User: The target is a toprim domain-containing protein from Bacillota, possibly just one domain of it: LIAQDKRNNVVFKWREHGGKGKVIGADRQGTASIKNKRGSFKQVLPNNNPHTGFSVDVGRPNKIHFFESPIDLLSYWSIQENQLQNTRLISMNGLKPKTVAQSYIEARKEGLSIKEMVLAVDNDQGGKEFIDKMNQIVNADLIRADIPKGAKDWNEELKKNGKSIQPVASRLRNKQTEQELSMNG

The starting design is a nanobody: QVQLVETGGGLVQPGGSLRLSCTASGFTISGYLMNWVRQAPGKGLEWLSSILEKIDLILYADSVKGRFTISRDNAKNTLYLQMNSLQPDDTAVYFCAKQLKFFGIGSYDYWGQGTQVTVSS

Folding the sequences together gives this model.
């Protein structure tokens, strides 16, 4: 059992670069529904663990998605919109197997029942080698890849779909609380 | 044939230290997730620490973090557990265990007979 010991459950505030104020999390899952249900809230929390980097929770996670950068993370979220539910999105800031392992352990310590780890890395040689490496060390029932089909990375894939990250970035900025944000969608 | 042999247990006074060794044969420890677990009298298994060289991962249970150190010597194919600041509730049989893949936590493929550690005045 992983208790909700706040000293052991690392919840970091995400800090936006470039002189803007802080942006706190995102809607947990269709957070419009949370605002329609008083006293009920699906939580999207920015999380900056020294071992995991930038992260966003969409709903109560039962899976984790891993990205090479925060822009890839936001791009993936922008592509998925309301289709993305119950997941923790994590930027590894590179290709870091240790971050995958540690993120799983930390989620289990938080009491989350993680059923799937999704490697949403770039569609290039580095990403393919990373996927191969992770498949050697992680149970196949727990891990899969989800790479962009029509572009090298998720940001380029987003641009090909004629979309931008501004809607999800704005949702993160518009939630002025340190620990609450709207969910994907 | 896969074997794991733990050594280094014994009787130690509170506050004392011990180093446990686990020598592996039939496989190379650097290729696998290696674990230390213990079982106190009348209790279930308690995971203590893990090491996976491929990704430079070292993990500790909160109960031993800061007091125990996992390490390995690949030339000797041996896993170590350095235990400092031992207290009576560390009394247990200590096992090393091989695990095929990460995230099958608690699914140990092989483990040894264990070594007894007794912390008492």
């Amino acid at each position: 059992l992983i208790a909700q010991d706040k000293r052991n459950n690392v919840v970091f505030k995400w800090r936006e670069h470039g002189g803007k104020g802080k942006v706190i999390g995102a809607d947990r899952q269709g957070t419009a529904s949370i605002k329609n249900k008083r006293g009920s809230f699906k939580q999207v929390l920015p999380n900056n663990n020294p071992h995991t980097g930038f992260s966003v929770d969409v709903g109560r996670p039962n899976k984790i998605h891993f990205f090479e950068s925060p822009i890839d993370l936001l791009s993936y979220w922008s592509i998925q919109e309301n289709q993305l539910q119950n997941t923790r999105l994590i930027s590894m800031n590179g290709l870091k197997p240790k971050t995958v392992a540690q993120s799983y352990i930390e989620a289990r310590k938080e009491g989350l029942s993680i059923k799937e780890m999704v490697l949403a890395v770039d569609n290039d040689q580095g990403g393919k080698e990373f996927i191969d490496k992770m498949n050697q060390i992680v149970n196949a029932d727990l891990i899969r890849a989800d790479i962009p089909k029509g572009a090298k990375d998720w940001n380029e894939e987003l641009k090909k779909n004629g979309k931008s990250i501004q809607p999800v970035a704005s949702r993160l900025r518009n939630k002025q609380t340190e620990q609450e944000l709207s969910m994907n969608g | 044939q896969v074997q794991l042999v733990e050594t280094g247990g014994g009787l130690v006074q509170p506050g004392g230290s011990l180093r446990l060794s686990c020598t592996a044969s039939g496989f190379t420890i650097s290729g696998y997730l290696m674990n230390w677990v213990r079982q106190a009298p009348g209790k279930g298994l308690e995971w203590l620490s893990s090491i996976l060289e491929k990704i430079d991962l070292i993990l500790y249970a909160d109960s031993v973090k800061g007091r125990f150190t996992i390490s390995r010597d690949n030339a000797k194919n041996t896993l170590y557990l350095q235990m400092n600041s031992l207290q009576p509730d560390d009394t247990a049989v200590y096992f090393c265990a091989k695990q095929l893949k990460f995230f099958g936590i608690g699914s140990y493929d092989y483990w040894g007979q264990g070594t007894q550690v007794t912390v008492s005045s």

How does it sit on the target?

Model: The predictions cannot place it with any confidence. Every structure and binding outcome here is computed, with no experiment behind it. Residues are numbered sequentially along each chain, rather than by an antibody scheme.

User: What does Asp56Glu in the binder's CDR2 do?

Model: It scores level with the starting design, which remains the incumbent, or best so far. The side chain lengthens and keeps its negative charge, and the binder still has no reliable placement.

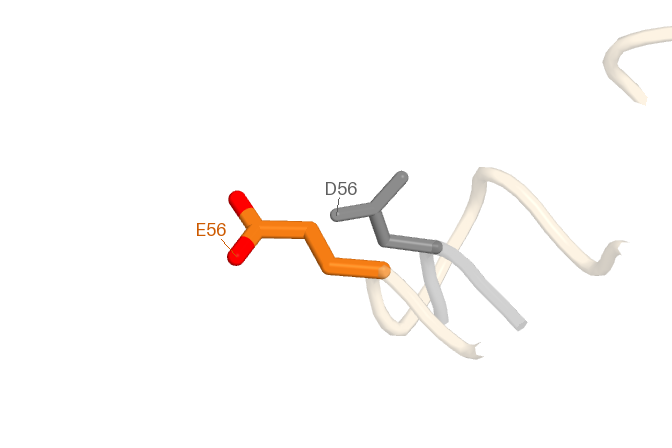
Asp56Glu is shown with the old side chain gray and the new one orange; target residues, blue in close-ups, are too distant to appear here. These views use one predicted model apiece and draw its polar contacts as dashes; the text goes by what most predictions agree on, which may be fewer bonds.

User: And Phe102Leu in CDR3?

Model: It is predicted to bind better and becomes the incumbent. A defined pose emerges, with Leu102 forming backbone-to-backbone hydrogen bonds to target Ile137 and Asn139 and packing against Ile137 and Val138. Leucine may fit where an aromatic ring cannot, letting the backbones meet.

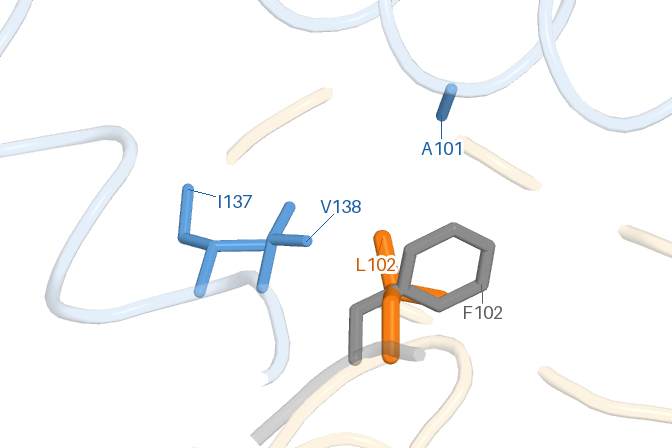
Phe102Leu is shown with target Ala101, Ile137 and Val138, the old binder laid onto the new pose.

User: How does Leu59Val in CDR2 fare?

Model: It scores below the incumbent, so Leu59 stays. Either side chain touches target Ile105, but binder Phe103 loses its backbone hydrogen bond to target Asn139. The shorter, branched valine may subtly alter how the binder rests.

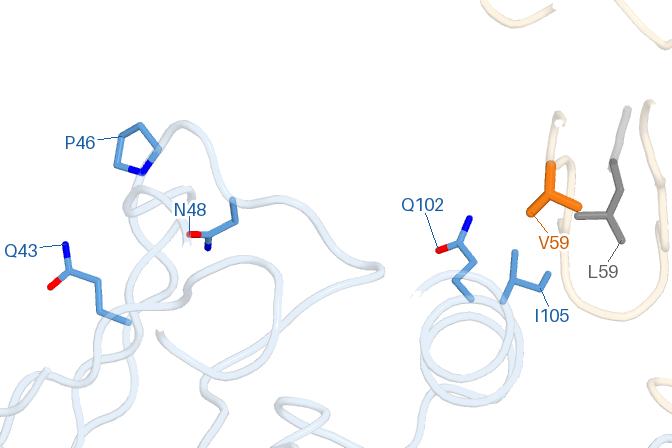
Leu59Val appears near target Gln43, Pro46, Asn48, Gln102 and Ile105.

User: What about Lys101Gly with Leu102Phe, both in CDR3?

Model: The pair is predicted to bind far worse and is dropped. In the incumbent, Lys101 hydrogen-bonds to the backbone of target Asn135 and lies against Ile137, Val138 and Asn139, beside Leu102's backbone bonds. The variant has no dependable pose, and this round cannot apportion the blame.

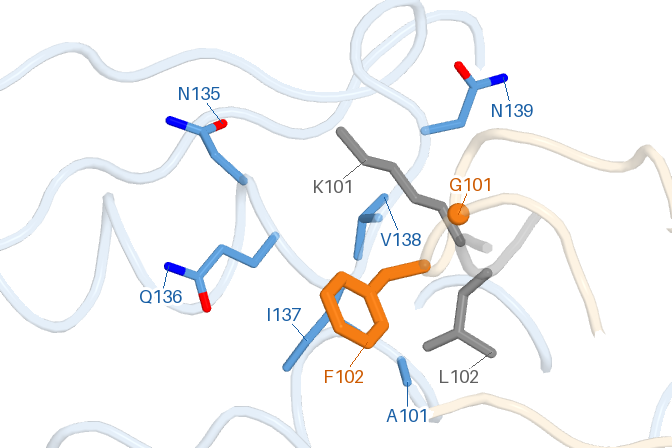
Lys101Gly and Leu102Phe are laid onto the earlier design's pose, with target Ala101 and Asn135 through Asn139.

User: What happens with Tyr108Thr in CDR3?

Model: Predicted binding is about unchanged, and Tyr108 stays. Neither residue keeps a steady contact with the target. The pose shifts and binder Phe103 loses its backbone bond to target Asn139, so that loss does not always carry a penalty.

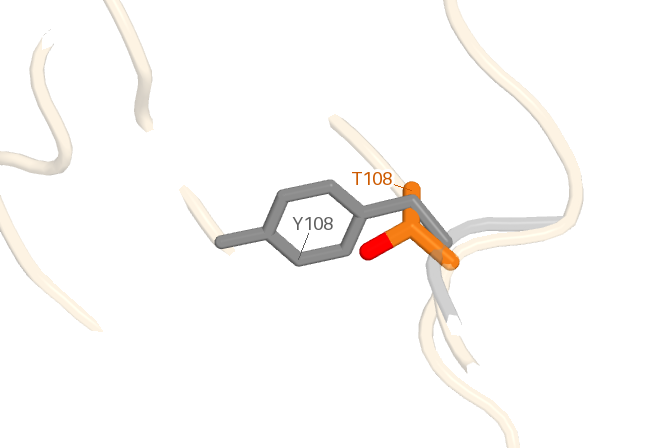
Tyr108Thr is shown with the old binder laid onto the new pose and no target residue near enough to draw.

User: And Leu102Asn?

Model: This substitution is computed to be strongly unfavorable, so Leu102 stays. The defined pose disappears. Asparagine is close to leucine in size but polar, which suggests that the backbone bonds need support from hydrophobic packing against target Ile137 and Val138.

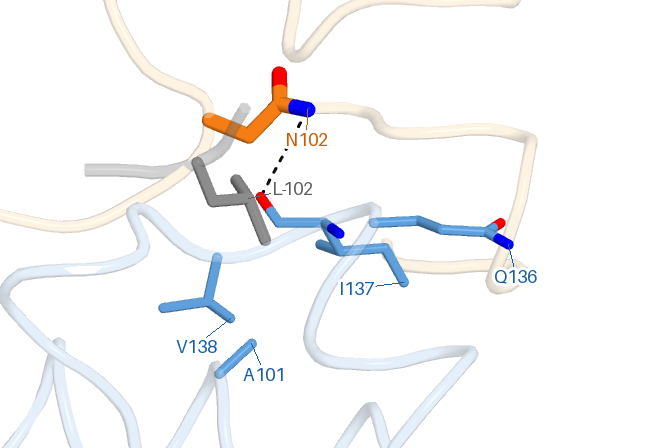
Leu102Asn is drawn beside target Ala101, Gln136, Ile137 and Val138.

User: What comes of Leu52Tyr in CDR2 with Ile105Pro in CDR3?

Model: Together they score above the incumbent, and both carry forward. Tyr52 rests against target Ile137 as leucine does, while binder position 105 only grazes target Asn139 either way. These contacts do not explain the gain. Proline might stiffen the loop, but neither substitution is isolated.

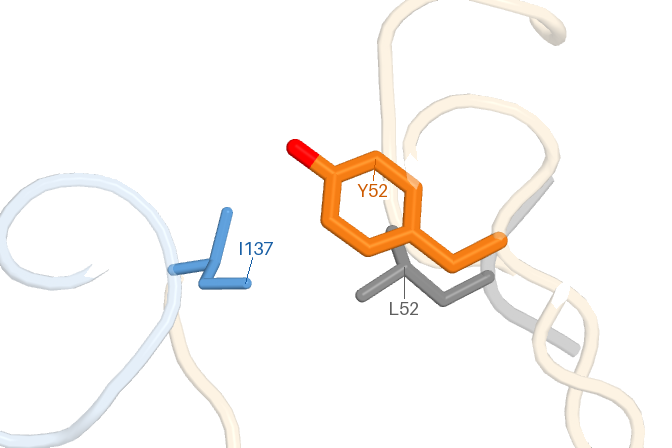
Leu52Tyr is shown next to target Ile137.

User: How about Glu53Gln in CDR2?

Model: It is computed to be roughly neutral, and Glu53 is retained. Neither side chain engages the target consistently, which probably explains why removing the charge matters little.

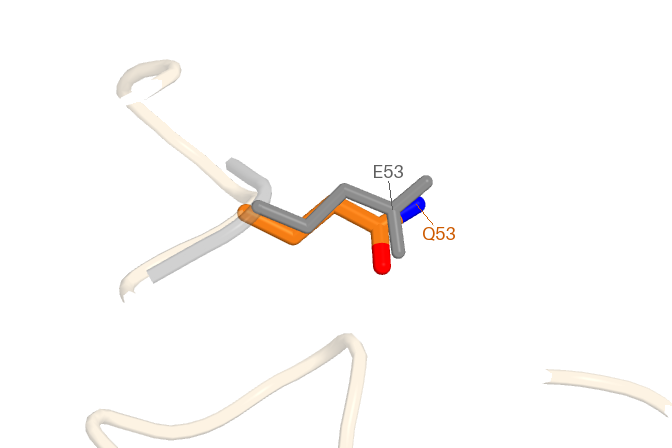
Glu53Gln appears with the old binder laid onto the new pose and no target residue in drawing range.

User: What do Ile55Phe in CDR2 and Lys101Gly do together?

Model: They score far below the incumbent and are discarded. Ile55 ordinarily nestles against target Pro97 and Ile137, while Lys101 contacts the target from Asn135 through Asn139. The variant cannot be placed reliably. Crowding by the ring, loss of the lysine side chain, or both could be responsible.

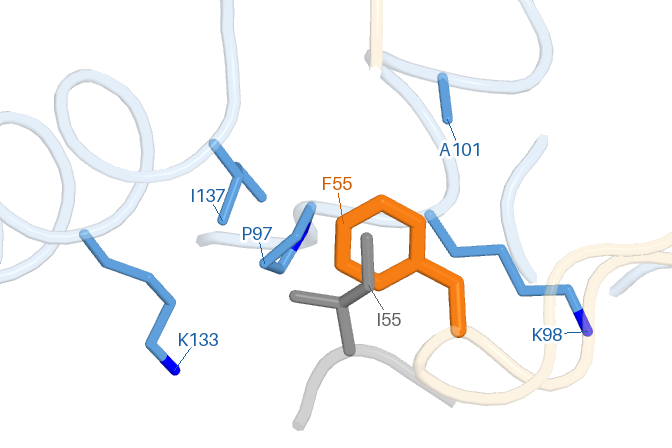
Ile55Phe is drawn among target Pro97, Lys98, Ala101, Lys133 and Ile137.

User: And Gly104Gln in CDR3?

Model: It is computed to be favorable and joins the incumbent. Glycine only brushes target Asn139, whereas glutamine packs against it, plausibly adding useful contact surface. The pose also shifts, and binder Phe103 gives up a contact with target Met117.

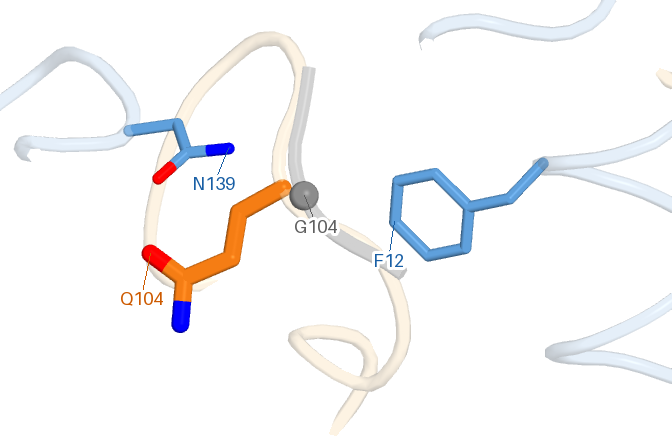
Gly104Gln is shown with target Phe12 and Asn139, the old binder laid onto the new pose.

User: What about Leu33Ile in CDR1 with Tyr52Ile in CDR2?

Model: This variant is predicted to bind better and takes over as incumbent. Position 33 goes from no consistent contact to grazing target Ile137, while position 52 eases from packing against that residue to a light touch. The pose adjusts, and binder Leu102 picks up packing on Ile137 again. The benefit may come from that reseating, though neither substitution can be credited alone.

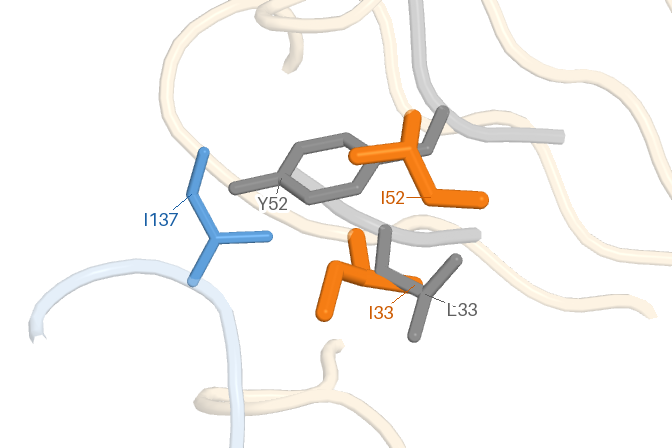
Leu33Ile and Tyr52Ile appear with target Ile137.

User: How do Lys101Ser and Phe103Val in CDR3 fare?

Model: They are computed to be highly unfavorable, and neither is kept. Ser101 touches target Val138 and bonds to the backbone of Asn139, but lacks lysine's reach to Asn135. Phe103's packing against target Ala101, Tyr104, Ile105 and Leu142 gives way to Val103's backbone bond to Tyr104 and contact with Asn139. The binder shifts, losing packing at its Leu102 and Gln104, and new contacts, such as its Trp47 against target Ile105, apparently cannot compensate.

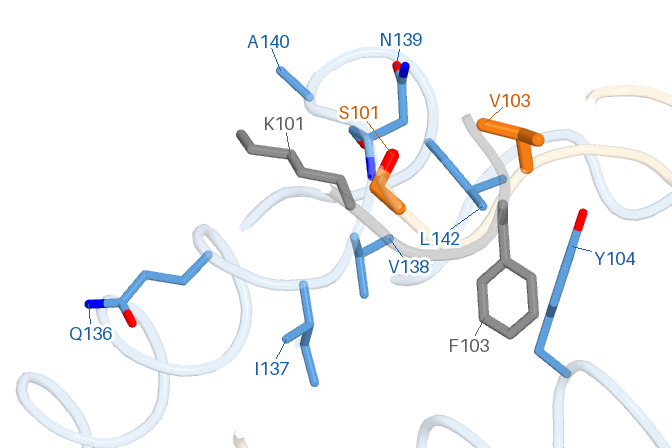
Lys101Ser and Phe103Val are drawn with target Tyr104, Gln136 through Ala140, and Leu142.

User: What does Leu57Lys in CDR2 do?

Model: It is predicted to bind worse, so Leu57 stays. In a shifted pose, lysine keeps leucine's contacts with target Lys98 and Gln102 and adds a hydrogen bond to Gln102. Placing a positive charge beside Lys98 may cost more than that bond returns.

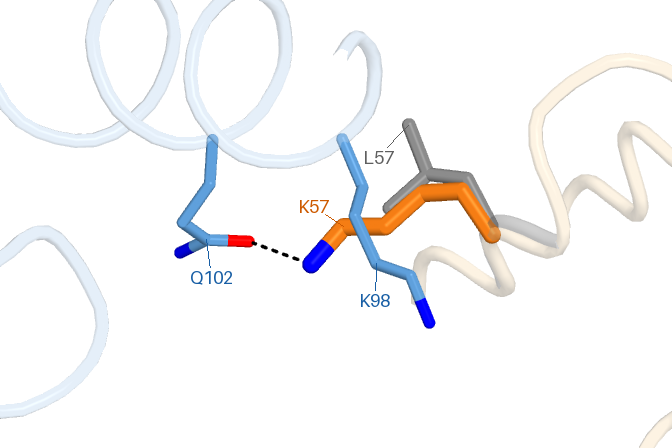
Leu57Lys is shown with target Lys98 and Gln102, the old binder laid onto the new pose.

User: And Phe103Leu?

Model: It scores far below the incumbent, which keeps Phe103. Leucine still reaches target Tyr104 and Leu142, but loses Ala101, Ile105 and the backbone bond to Asn139. The pose moves, and binder Leu102 comes off target Val138. Hydrophobicity alone seems insufficient here without the ring's breadth.

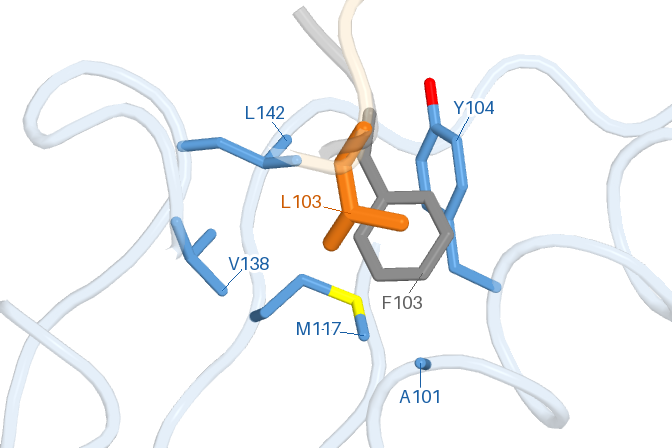
Phe103Leu appears with target Ala101, Tyr104, Met117, Val138 and Leu142, the old binder laid onto the new pose.

User: What about Lys101Gly combined with Phe103Leu?

Model: The combination is predicted to bind far worse, and the incumbent stands. No credible pose remains. Since Phe103Leu alone retains one, Lys101's contacts along target Asn135 through Asn139 probably help anchor the loop, although glycine's flexibility could also matter.

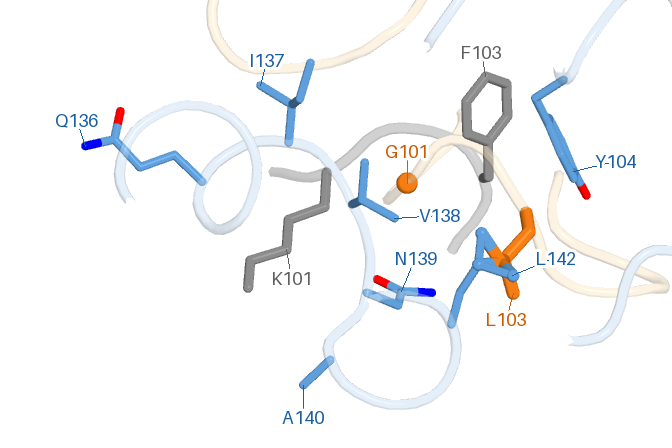
Lys101Gly and Phe103Leu are shown with target Tyr104, Gln136 through Ala140, and Leu142.

User: Which design comes out best overall?

Model: It carries Leu33Ile, Leu52Ile, Phe102Leu, Gly104Gln and Ile105Pro relative to the start: QVQLVETGGGLVQPGGSLRLSCTASGFTISGYIMNWVRQAPGKGLEWLSSIIEKIDLILYADSVKGRFTISRDNAKNTLYLQMNSLQPDDTAVYFCAKQLKLFQPGSYDYWGQGTQVTVSS

It is predicted to bind far better than the starting design, with a confidently modelled interface on a largely helical patch of the target.

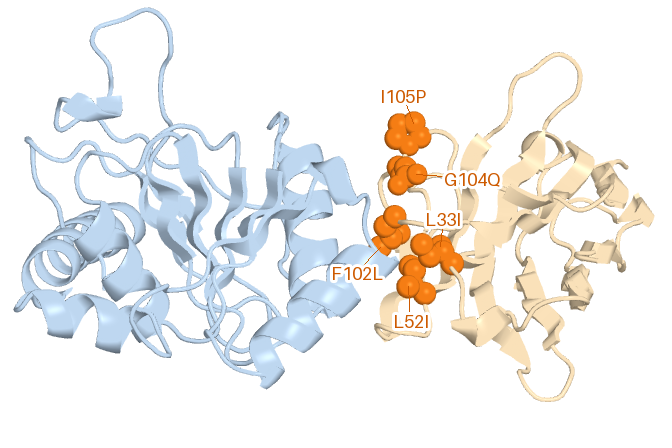
The whole final complex shows the target in pale blue and the binder in pale orange, with side chains that differ from the start as orange spheres.

User: What does this target want from a binder?

Model: The predictions favor a CDR3 lying along target Asn135 through Asn139. On the binder, that means leucine at 102 beside the backbone hydrogen bonds, phenylalanine at 103 to cover the adjoining hydrophobic patch, and glutamine over glycine at 104. Lysine's long reach at 101 also appears valuable, though it is only replaced alongside other substitutions.

CDR2 adds aliphatic support: Ile55 against target Pro97 and Ile137, Leu57 against target Lys98 and Gln102, and Leu59 against target Ile105. Binder Lys54 and Asp56 contribute backbone hydrogen bonds to target Lys133 and Lys98, respectively.

The predictions disfavor polar asparagine or bulky phenylalanine at binder position 102, smaller aliphatic residues at 103, the shorter valine at 59, lysine at 57 beside the target's own positive charge, and probably small residues at 101.